Client: The target is a thioredoxin family protein from Edaphocola.

Target sequence: MSTFISGLISLLLLMAPPDKQHLSRFTEQASKEHKYIAVYFSGSDWCSHCHYFNNHVLQKDSIQQLINTYYVYYNADFPQRKKLPPEDKQLNDAWAEVLNPDGVFPMLVICDEQLQVKSRITRAHAIEAVTDTLKKYSNW

Starting binder: QREMTEEELELAEKIYPKFKEHVELYDEFEAKGYDEELDEEISEAFQEIKDKYIEYFGNKNEFLDFLKMLFYVYENGIFQ

Here is the predicted structure of the unmutated complex.
């Protein structure tokens, strides 16, 4: 076991942390459809600011129409008082590693199919600025 | 649920009163529906917990896992 422990540790280090393989279906869809990706980082059972952002920004009809029409959308939720299915947790952790390393909640991140961040939208942004940003990265 | 490390437990015991305050405020928020003053109080309490974590560990890499363990402690009355 000691020899295997040393070798096993080396193998685990070669097996990189969660990465783009979990995200491939989103990046492939974004590439195929010529869309940017919009990822919403939320804490559904602890983050009161996330409830406000969802209800007063994301759920606005005009914002919903822009997101649903022009973006590949994903809500990366991080509940703390319930368990997610393991595959959902792995996916959400992978999104946070690439797009939300600072752990900011709420945050809507716009990125391209290479996962390059184009914009970060937080609670501090006015709805007009959010709308303008979403229009900028639509494929209009 | 994984166990806390010694360092995590040390921090947890120090910040637990503020964490308990945060959870009680959030539960009140859930029961009442949206309330701007509660929202700001919740956010301030949460930010203090996060800031203390980062101050203690020098990063936030496991902060959400730590938060989940604090919720487990709270819901099971472990620190009383």
């Amino acid at each position: 076991m000691s020899t295997f422990i040393s070798g096993l540790i080396s193998l685990l280090l070669l097996m990189a942390p969660p990465d783009k393989q979990h995200l491939s279906r989103f990046t492939e869809q974004a590439s195929k459809e010529h869309k940017y990706i919009a990822v919403y980082f939320s804490g559904s059972d602890w983050c009161s600011h996330c409830h406000y952002f969802n209800n007063h920004v994301l759920q606005k009809d005009s914002i919903q129409q822009l997101i649903n029409t022009y973006y590949v959308y994903y809500n990366a939720d991080f509940p703390q008082r319930k368990k997610l299915p393991p595959e959902d947790k792995q996916l959400n952790d992978a999104w946070a590693e690439v797009l939300n390393p600072d752990g900011v909640f709420p945050m809507l991140v716009i990125c391209d199919e290479q996962l390059q961040v184009k914009s970060r939208i937080t609670r501090a942004h006015a709805i007009e600025a959010v709308t303008d940003t979403l229009k900028k990265y639509s494929n209009w | 649920q994984r166990e806390m490390t010694e360092e995590e437990l040390e921090l947890a015991e120090k910040i637990y009163p503020k964490f308990k305050e945060h959870v009680e405020l959030y539960d009140e928020f859930e029961a009442k529906g949206y309330d701007e003053e509660l929202d700001e109080e919740i956010s301030e309490a949460f930010q203090e917990i996060k800031d203390k974590y980062i101050e203690y560990f020098g990063n936030k890499n496991e902060f959400l896992d730590f938060l989940k363990m604090l919720f487990y402690v709270y819901e099971n009355g472990i620190f009383q």

Consultant: Every structure and outcome here is a computer prediction, with no laboratory measurement behind it.

Client: The first step edits the binder's His22 to Phe, in helix 1. What happens?

Consultant: It ranks better and becomes the incumbent. His22 only grazes the target's Trp46, whereas Phe rests against it. A nonpolar ring probably covers that tryptophan more effectively.

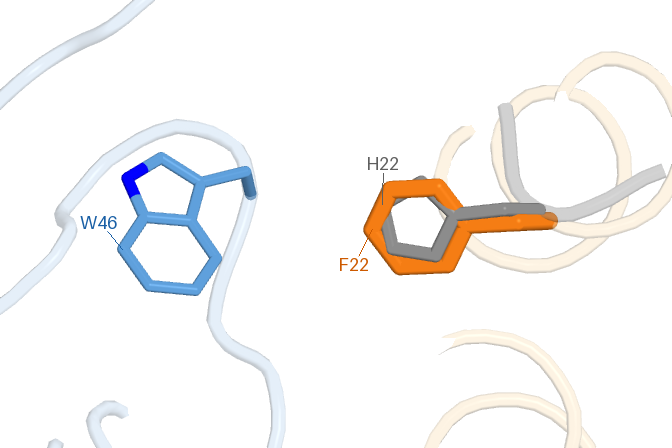
His22 to Phe beside target Trp46, with the old side chain gray, the new one orange and target residues blue. Dashes in these pictures mark polar contacts in a single prediction; a bond that most other predictions lack is treated as absent in the text.

Client: And Ile42 to Thr, in helix 2?

Consultant: That ranks far lower and is dropped. Ile42 lies against target Ser48. Thr is smaller and more polar, but the variant has no reliable binding pose to show what goes amiss.

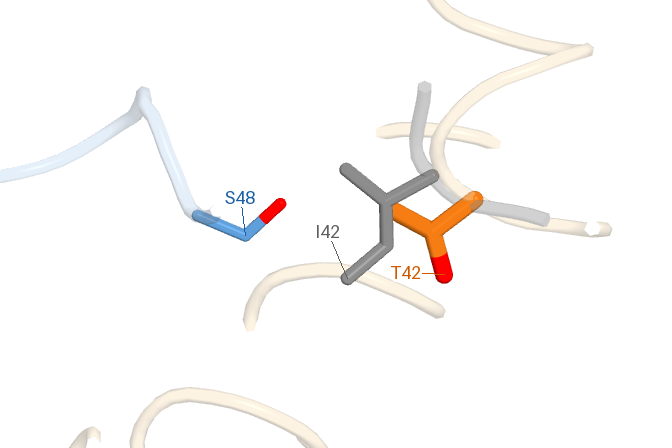
Ile42 to Thr near target Ser48, overlaid on the earlier pose.

Client: What about Leu64 to Trp with Leu67 to Phe, in helix 3?

Consultant: Predicted binding is improved, and both are kept. Position 64 still touches target Trp46 and Phe105, and position 67 target Trp46 and Gln80. Larger rings may fill this aromatic patch more fully, though neither edit can be credited alone.

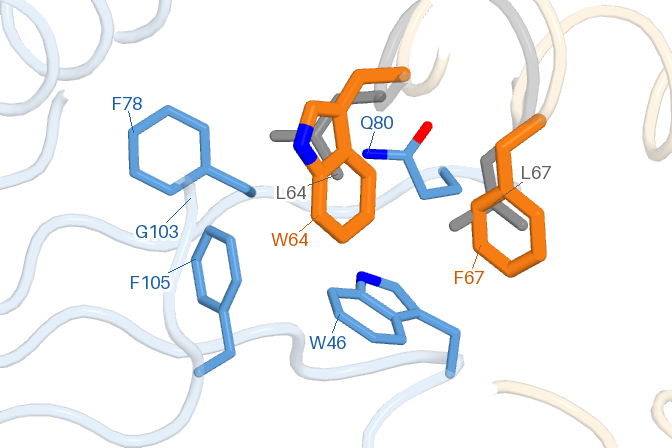
Leu64 to Trp and Leu67 to Phe near target Trp46, Gln80 and Phe105.

Client: Asp39 to Phe with Phe46 to Leu, in helix 2?

Consultant: The pair ranks much worse, with no dependable pose, so the incumbent stays. Asp39 hydrogen-bonds to target Ser48 and His49, which a Phe side chain cannot do, while Leu removes a ring from beside target Trp46. Either could be responsible.

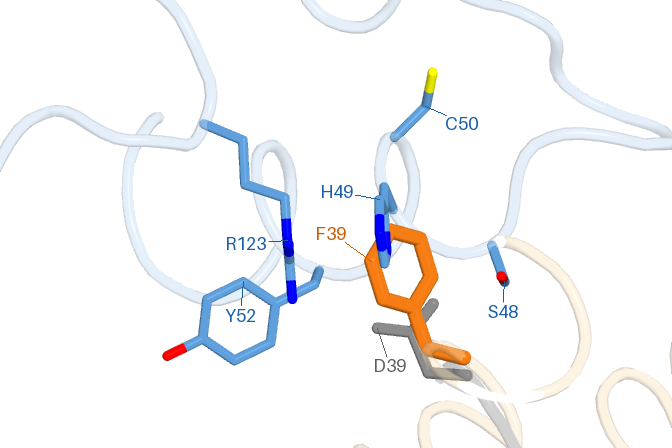
Asp39 to Phe near target Ser48 and His49, overlaid on the earlier pose.

Client: How does Phe46 to Tyr fare?

Consultant: It is expected to be a far weaker binder and is discarded. Both rings contact target Trp46, so the contacts leave this unexplained. Perhaps the added hydroxyl sits badly in nonpolar surroundings.

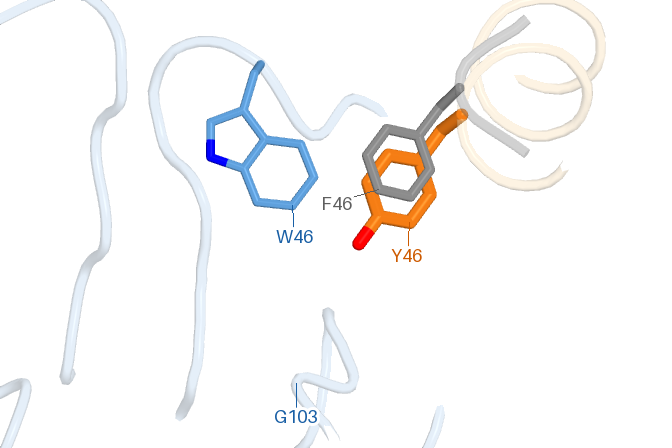
Phe46 to Tyr beside target Trp46 and Gly103.

Client: Tyr26 to His, in helix 1, with Phe67 to Tyr?

Consultant: This ranks far below the incumbent, which stays. Tyr26 lies across target Asp45, Trp46, Ser48 and His51, hydrogen-bonding to His51 and the Ser44 backbone. His is smaller, and Tyr67 adds polarity near target Trp46, but without a trustworthy pose the cause is uncertain.

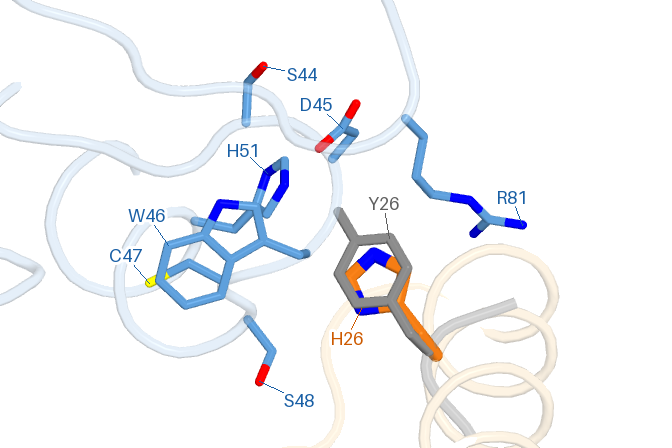
Tyr26 to His near target Ser44, Trp46 and His51, overlaid on the earlier pose.

Client: And Tyr26 to Glu?

Consultant: Predicted binding is reduced, so Tyr stays. Glu hydrogen-bonds to target Ser48 but gives up the ring's broad packing, and the binder's Asp27 loses its salt bridge to target Arg81. New polar bonds apparently cannot replace that coverage.

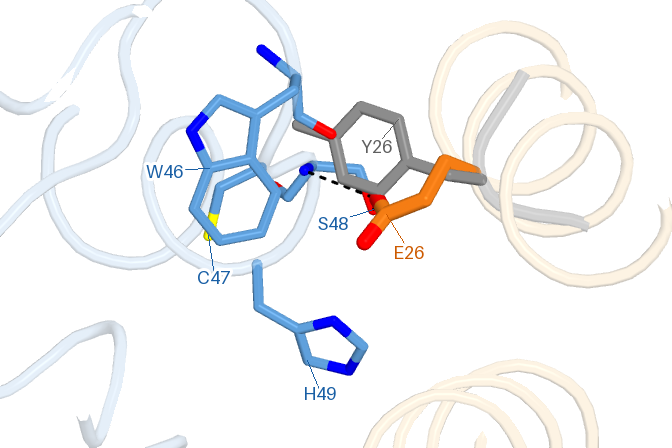
Tyr26 to Glu near target Trp46 and Ser48, with the old binder overlaid on the new pose.

Client: Glu40 to Asp, in helix 2, with Phe67 to Tyr?

Consultant: The design ranks much lower, and neither is kept. No convincing pose emerges. Glu40 forms a salt bridge with target Arg123, which the shorter Asp might not reach. Tyr67 is also suspect, having now appeared in two poor pairs.

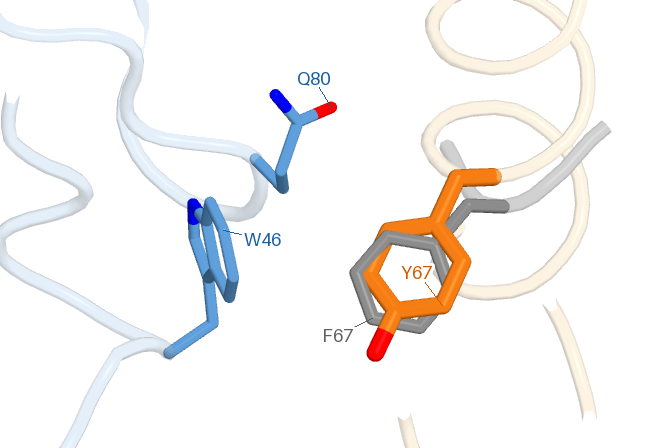
Phe67 to Tyr beside target Trp46 and Gln80.

Client: Tyr26 to Phe with Lys60 to Thr, in the loop before helix 3?

Consultant: That ranks worse, leaving the incumbent in place. Phe still packs around target Trp46 but loses the hydroxyl's hydrogen bonds, while Thr gives up the salt bridge Lys60 makes to target Asp102. This step cannot separate those losses.

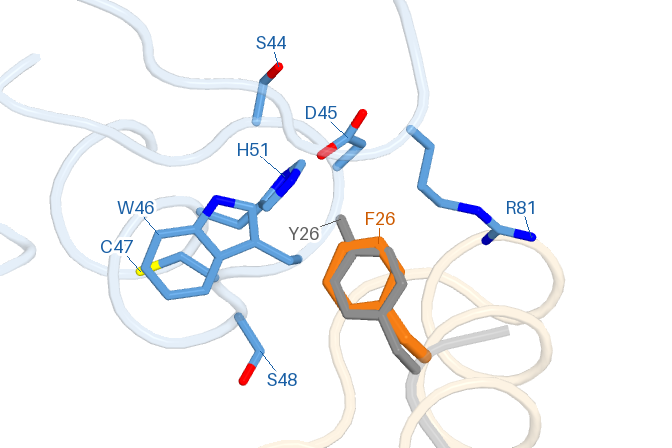
Tyr26 to Phe near target Ser44, Trp46 and His51.

Client: Glu40 to Asn with Ser43 to Ile, in helix 2?

Consultant: Predicted binding is sharply reduced, and both are dropped. Neutral Asn loses the link to target Arg123. Ile still touches target His49 but cannot hydrogen-bond to it as Ser does. Either polar loss may matter.

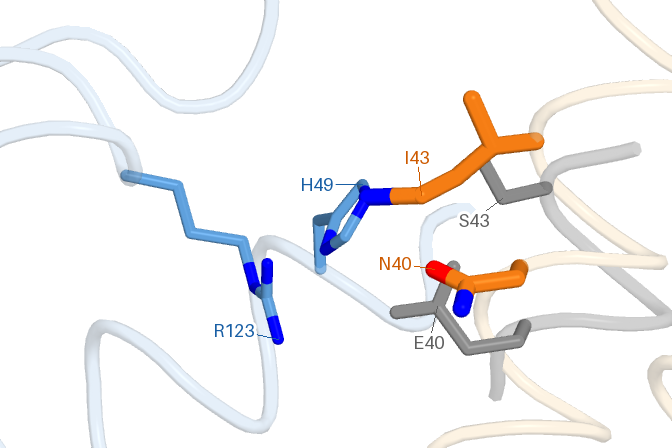
Ser43 to Ile and Glu40 to Asn near target His49 and Arg123.

Client: Glu40 to Leu with Phe67 to Ala?

Consultant: These rank far worse and are set aside. Leu loses the bridge to target Arg123, and Ala no longer reaches target Trp46 or Gln80. The binder's Phe22 also leaves that tryptophan, suggesting that the rings around it support one another.

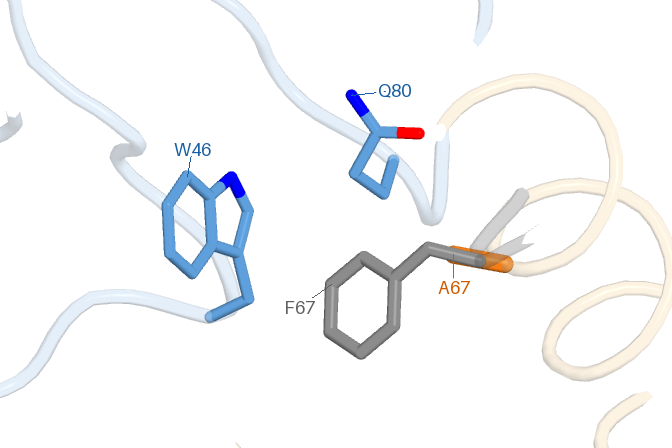
Phe67 to Ala near target Trp46 and Gln80.

Client: What does Phe63 to Trp do, in helix 3?

Consultant: It ranks higher and is carried forward. Neither ring touches the target consistently, and the binder's Lys60 even loses its salt bridge to target Asp102. The contacts do not explain the gain, though better packing within the binder is possible.

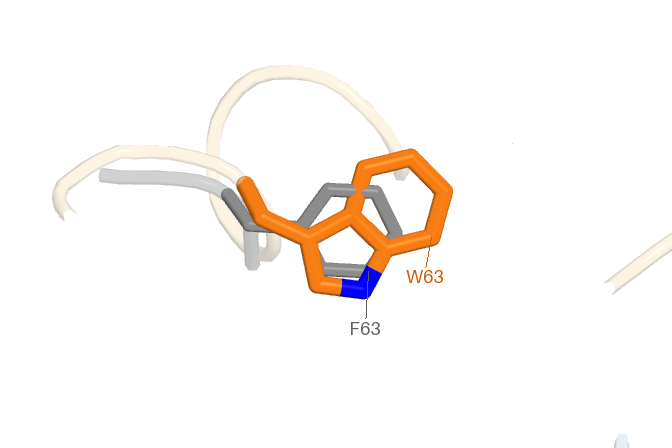
Phe63 to Trp, with no target residue close enough to draw.

Client: Ile42 to Thr, this time with Ser43 to Asp?

Consultant: A stronger binder is expected, and this becomes the incumbent. Thr keeps the contact with target Ser48, and Asp, like Ser, hydrogen-bonds to target His49. Nearby, the binder's Asp39 gains a backbone hydrogen bond with target Ser48, and its Glu36 replaces Tyr34 against target Tyr52. A carboxylate may suit the histidine, but Asp43 is never tried alone. Since Thr42 alone ranks far lower in an earlier design, its effect seems to depend on context.

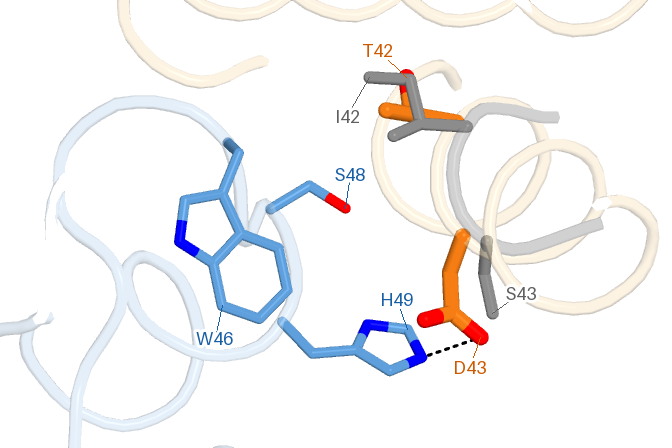
Ser43 to Asp and Ile42 to Thr near target Trp46, Ser48 and His49.

Client: Phe46 to Met?

Consultant: Predicted binding is essentially unchanged, so Phe stays. Met also lies against target Trp46. Given the Tyr result, nonpolar character seems more important here than a ring.

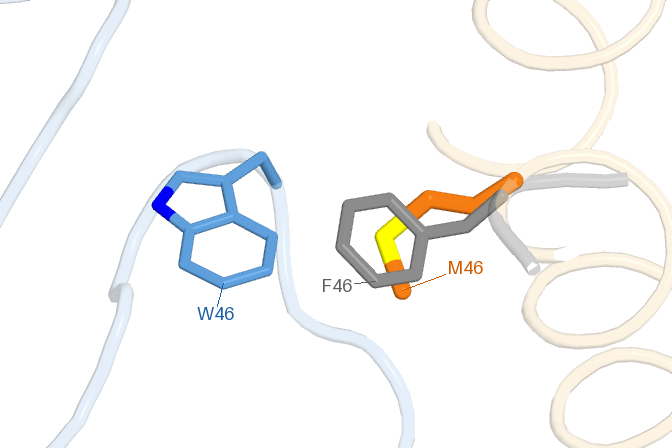
Phe46 to Met beside target Trp46.

Client: Phe29 to Tyr, in helix 1, with Tyr34 to Phe in the following loop?

Consultant: The pair ranks about level and is not adopted. Both rings still touch target His51. Tyr29 adds a hydrogen bond to the target's Ser48 backbone, while the binder's Tyr26 loses its packing against that serine. The changes may cancel, or each may matter little.

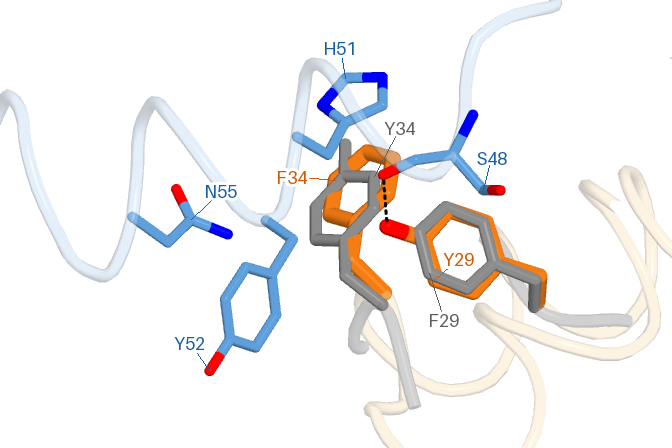
Phe29 to Tyr and Tyr34 to Phe near target Ser48, His51 and Tyr52.

Client: Tyr26 to Phe by itself?

Consultant: It ranks about the same, and Tyr is retained. Phe loses the hydrogen bonds to target Ser44 and His51 but preserves the packing and also touches target Cys47. The ring therefore seems to matter more than the hydroxyl. That casts suspicion on Thr60 in the earlier pair, although the incumbent has since changed.

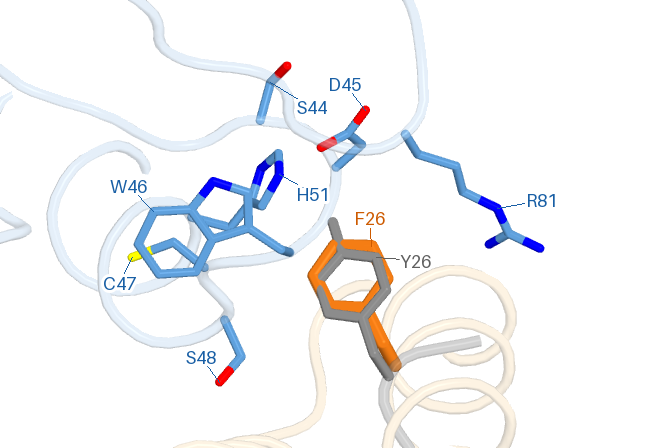
Tyr26 to Phe near target Ser44, Trp46, Cys47 and His51.

Client: Phe22 to Trp with Lys60 to Ile?

Consultant: This ranks lower, so the incumbent holds. Trp22 still meets target Trp46, but the binder's Phe71 loses touch with it, and its Trp64 leaves target Phe105, possibly through crowding. Ile also loses the hydrogen bond from Lys60 to the target's Asp102 backbone, so either edit could contribute.

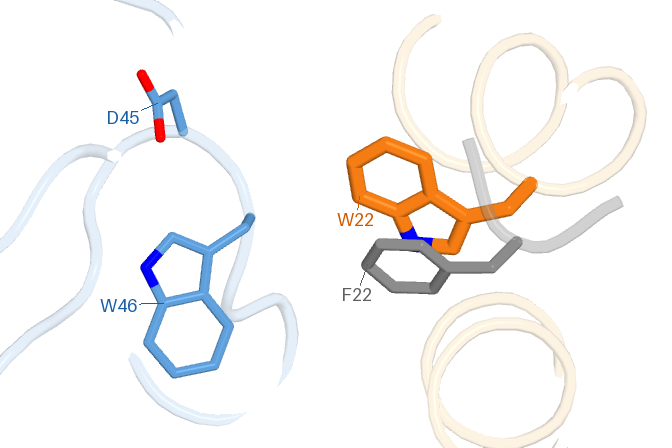
Phe22 to Trp beside target Asp45 and Trp46.

Client: Phe22 to Leu with Asp43 to Glu?

Consultant: Predicted binding is greatly reduced, and both are dropped. Leu removes a ring from beside target Trp46, and the longer Glu may fit target His49 less well than Asp. With no credible pose, both explanations remain guesses.

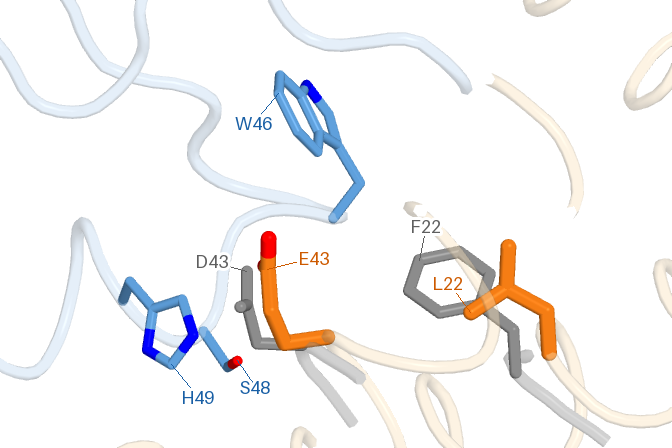
Asp43 to Glu and Phe22 to Leu near target Trp46, Ser48 and His49, overlaid on the earlier pose.

Client: Which design is best overall?

Consultant: The incumbent carrying Phe22, Thr42, Asp43, Trp63, Trp64 and Phe67. It ranks far higher than the start, and its interface is predicted with confidence.

Final binder: QREMTEEELELAEKIYPKFKEFVELYDEFEAKGYDEELDEETDEAFQEIKDKYIEYFGNKNEWWDFFKMLFYVYENGIFQ

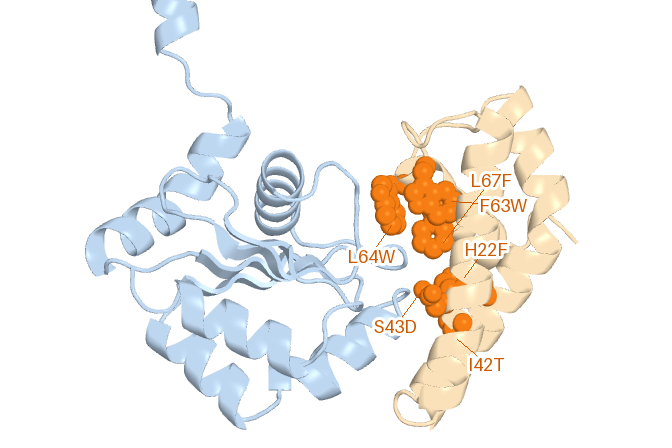
The final complex, with the target pale blue, the binder pale orange and side chains that differ from the start as orange spheres.

Client: What does this target want from a binder?

Consultant: The predictions favor a largely aromatic enclosure around target Trp46, built from binder Phe22, Tyr26, Phe46, Trp64, Phe67 and Phe71. Position 26 does well with Tyr or Phe, and position 46 with Phe or Met. Binder rings at 29 and 34 cover target His51.

Around target Ser48 and His49, they favor compact polar side chains: Asp39, with Thr42 and Asp43 as a pair. At the edges, binder Asp27 and Glu75 form salt bridges with target Arg81, though neither is tested, and Lys60 reaches target Asp102. Every step replacing Lys60 or Glu40 ranks lower, but always alongside another edit, and Glu40's bridge is absent from the final interface.

On the binder, they argue against Tyr at 46, Glu at 26 and Thr42 on its own. Less certainly, since the evidence comes from paired edits, they discourage Tyr or Ala at 67, Leu or Trp at 22, and nonpolar side chains at 39 or 43.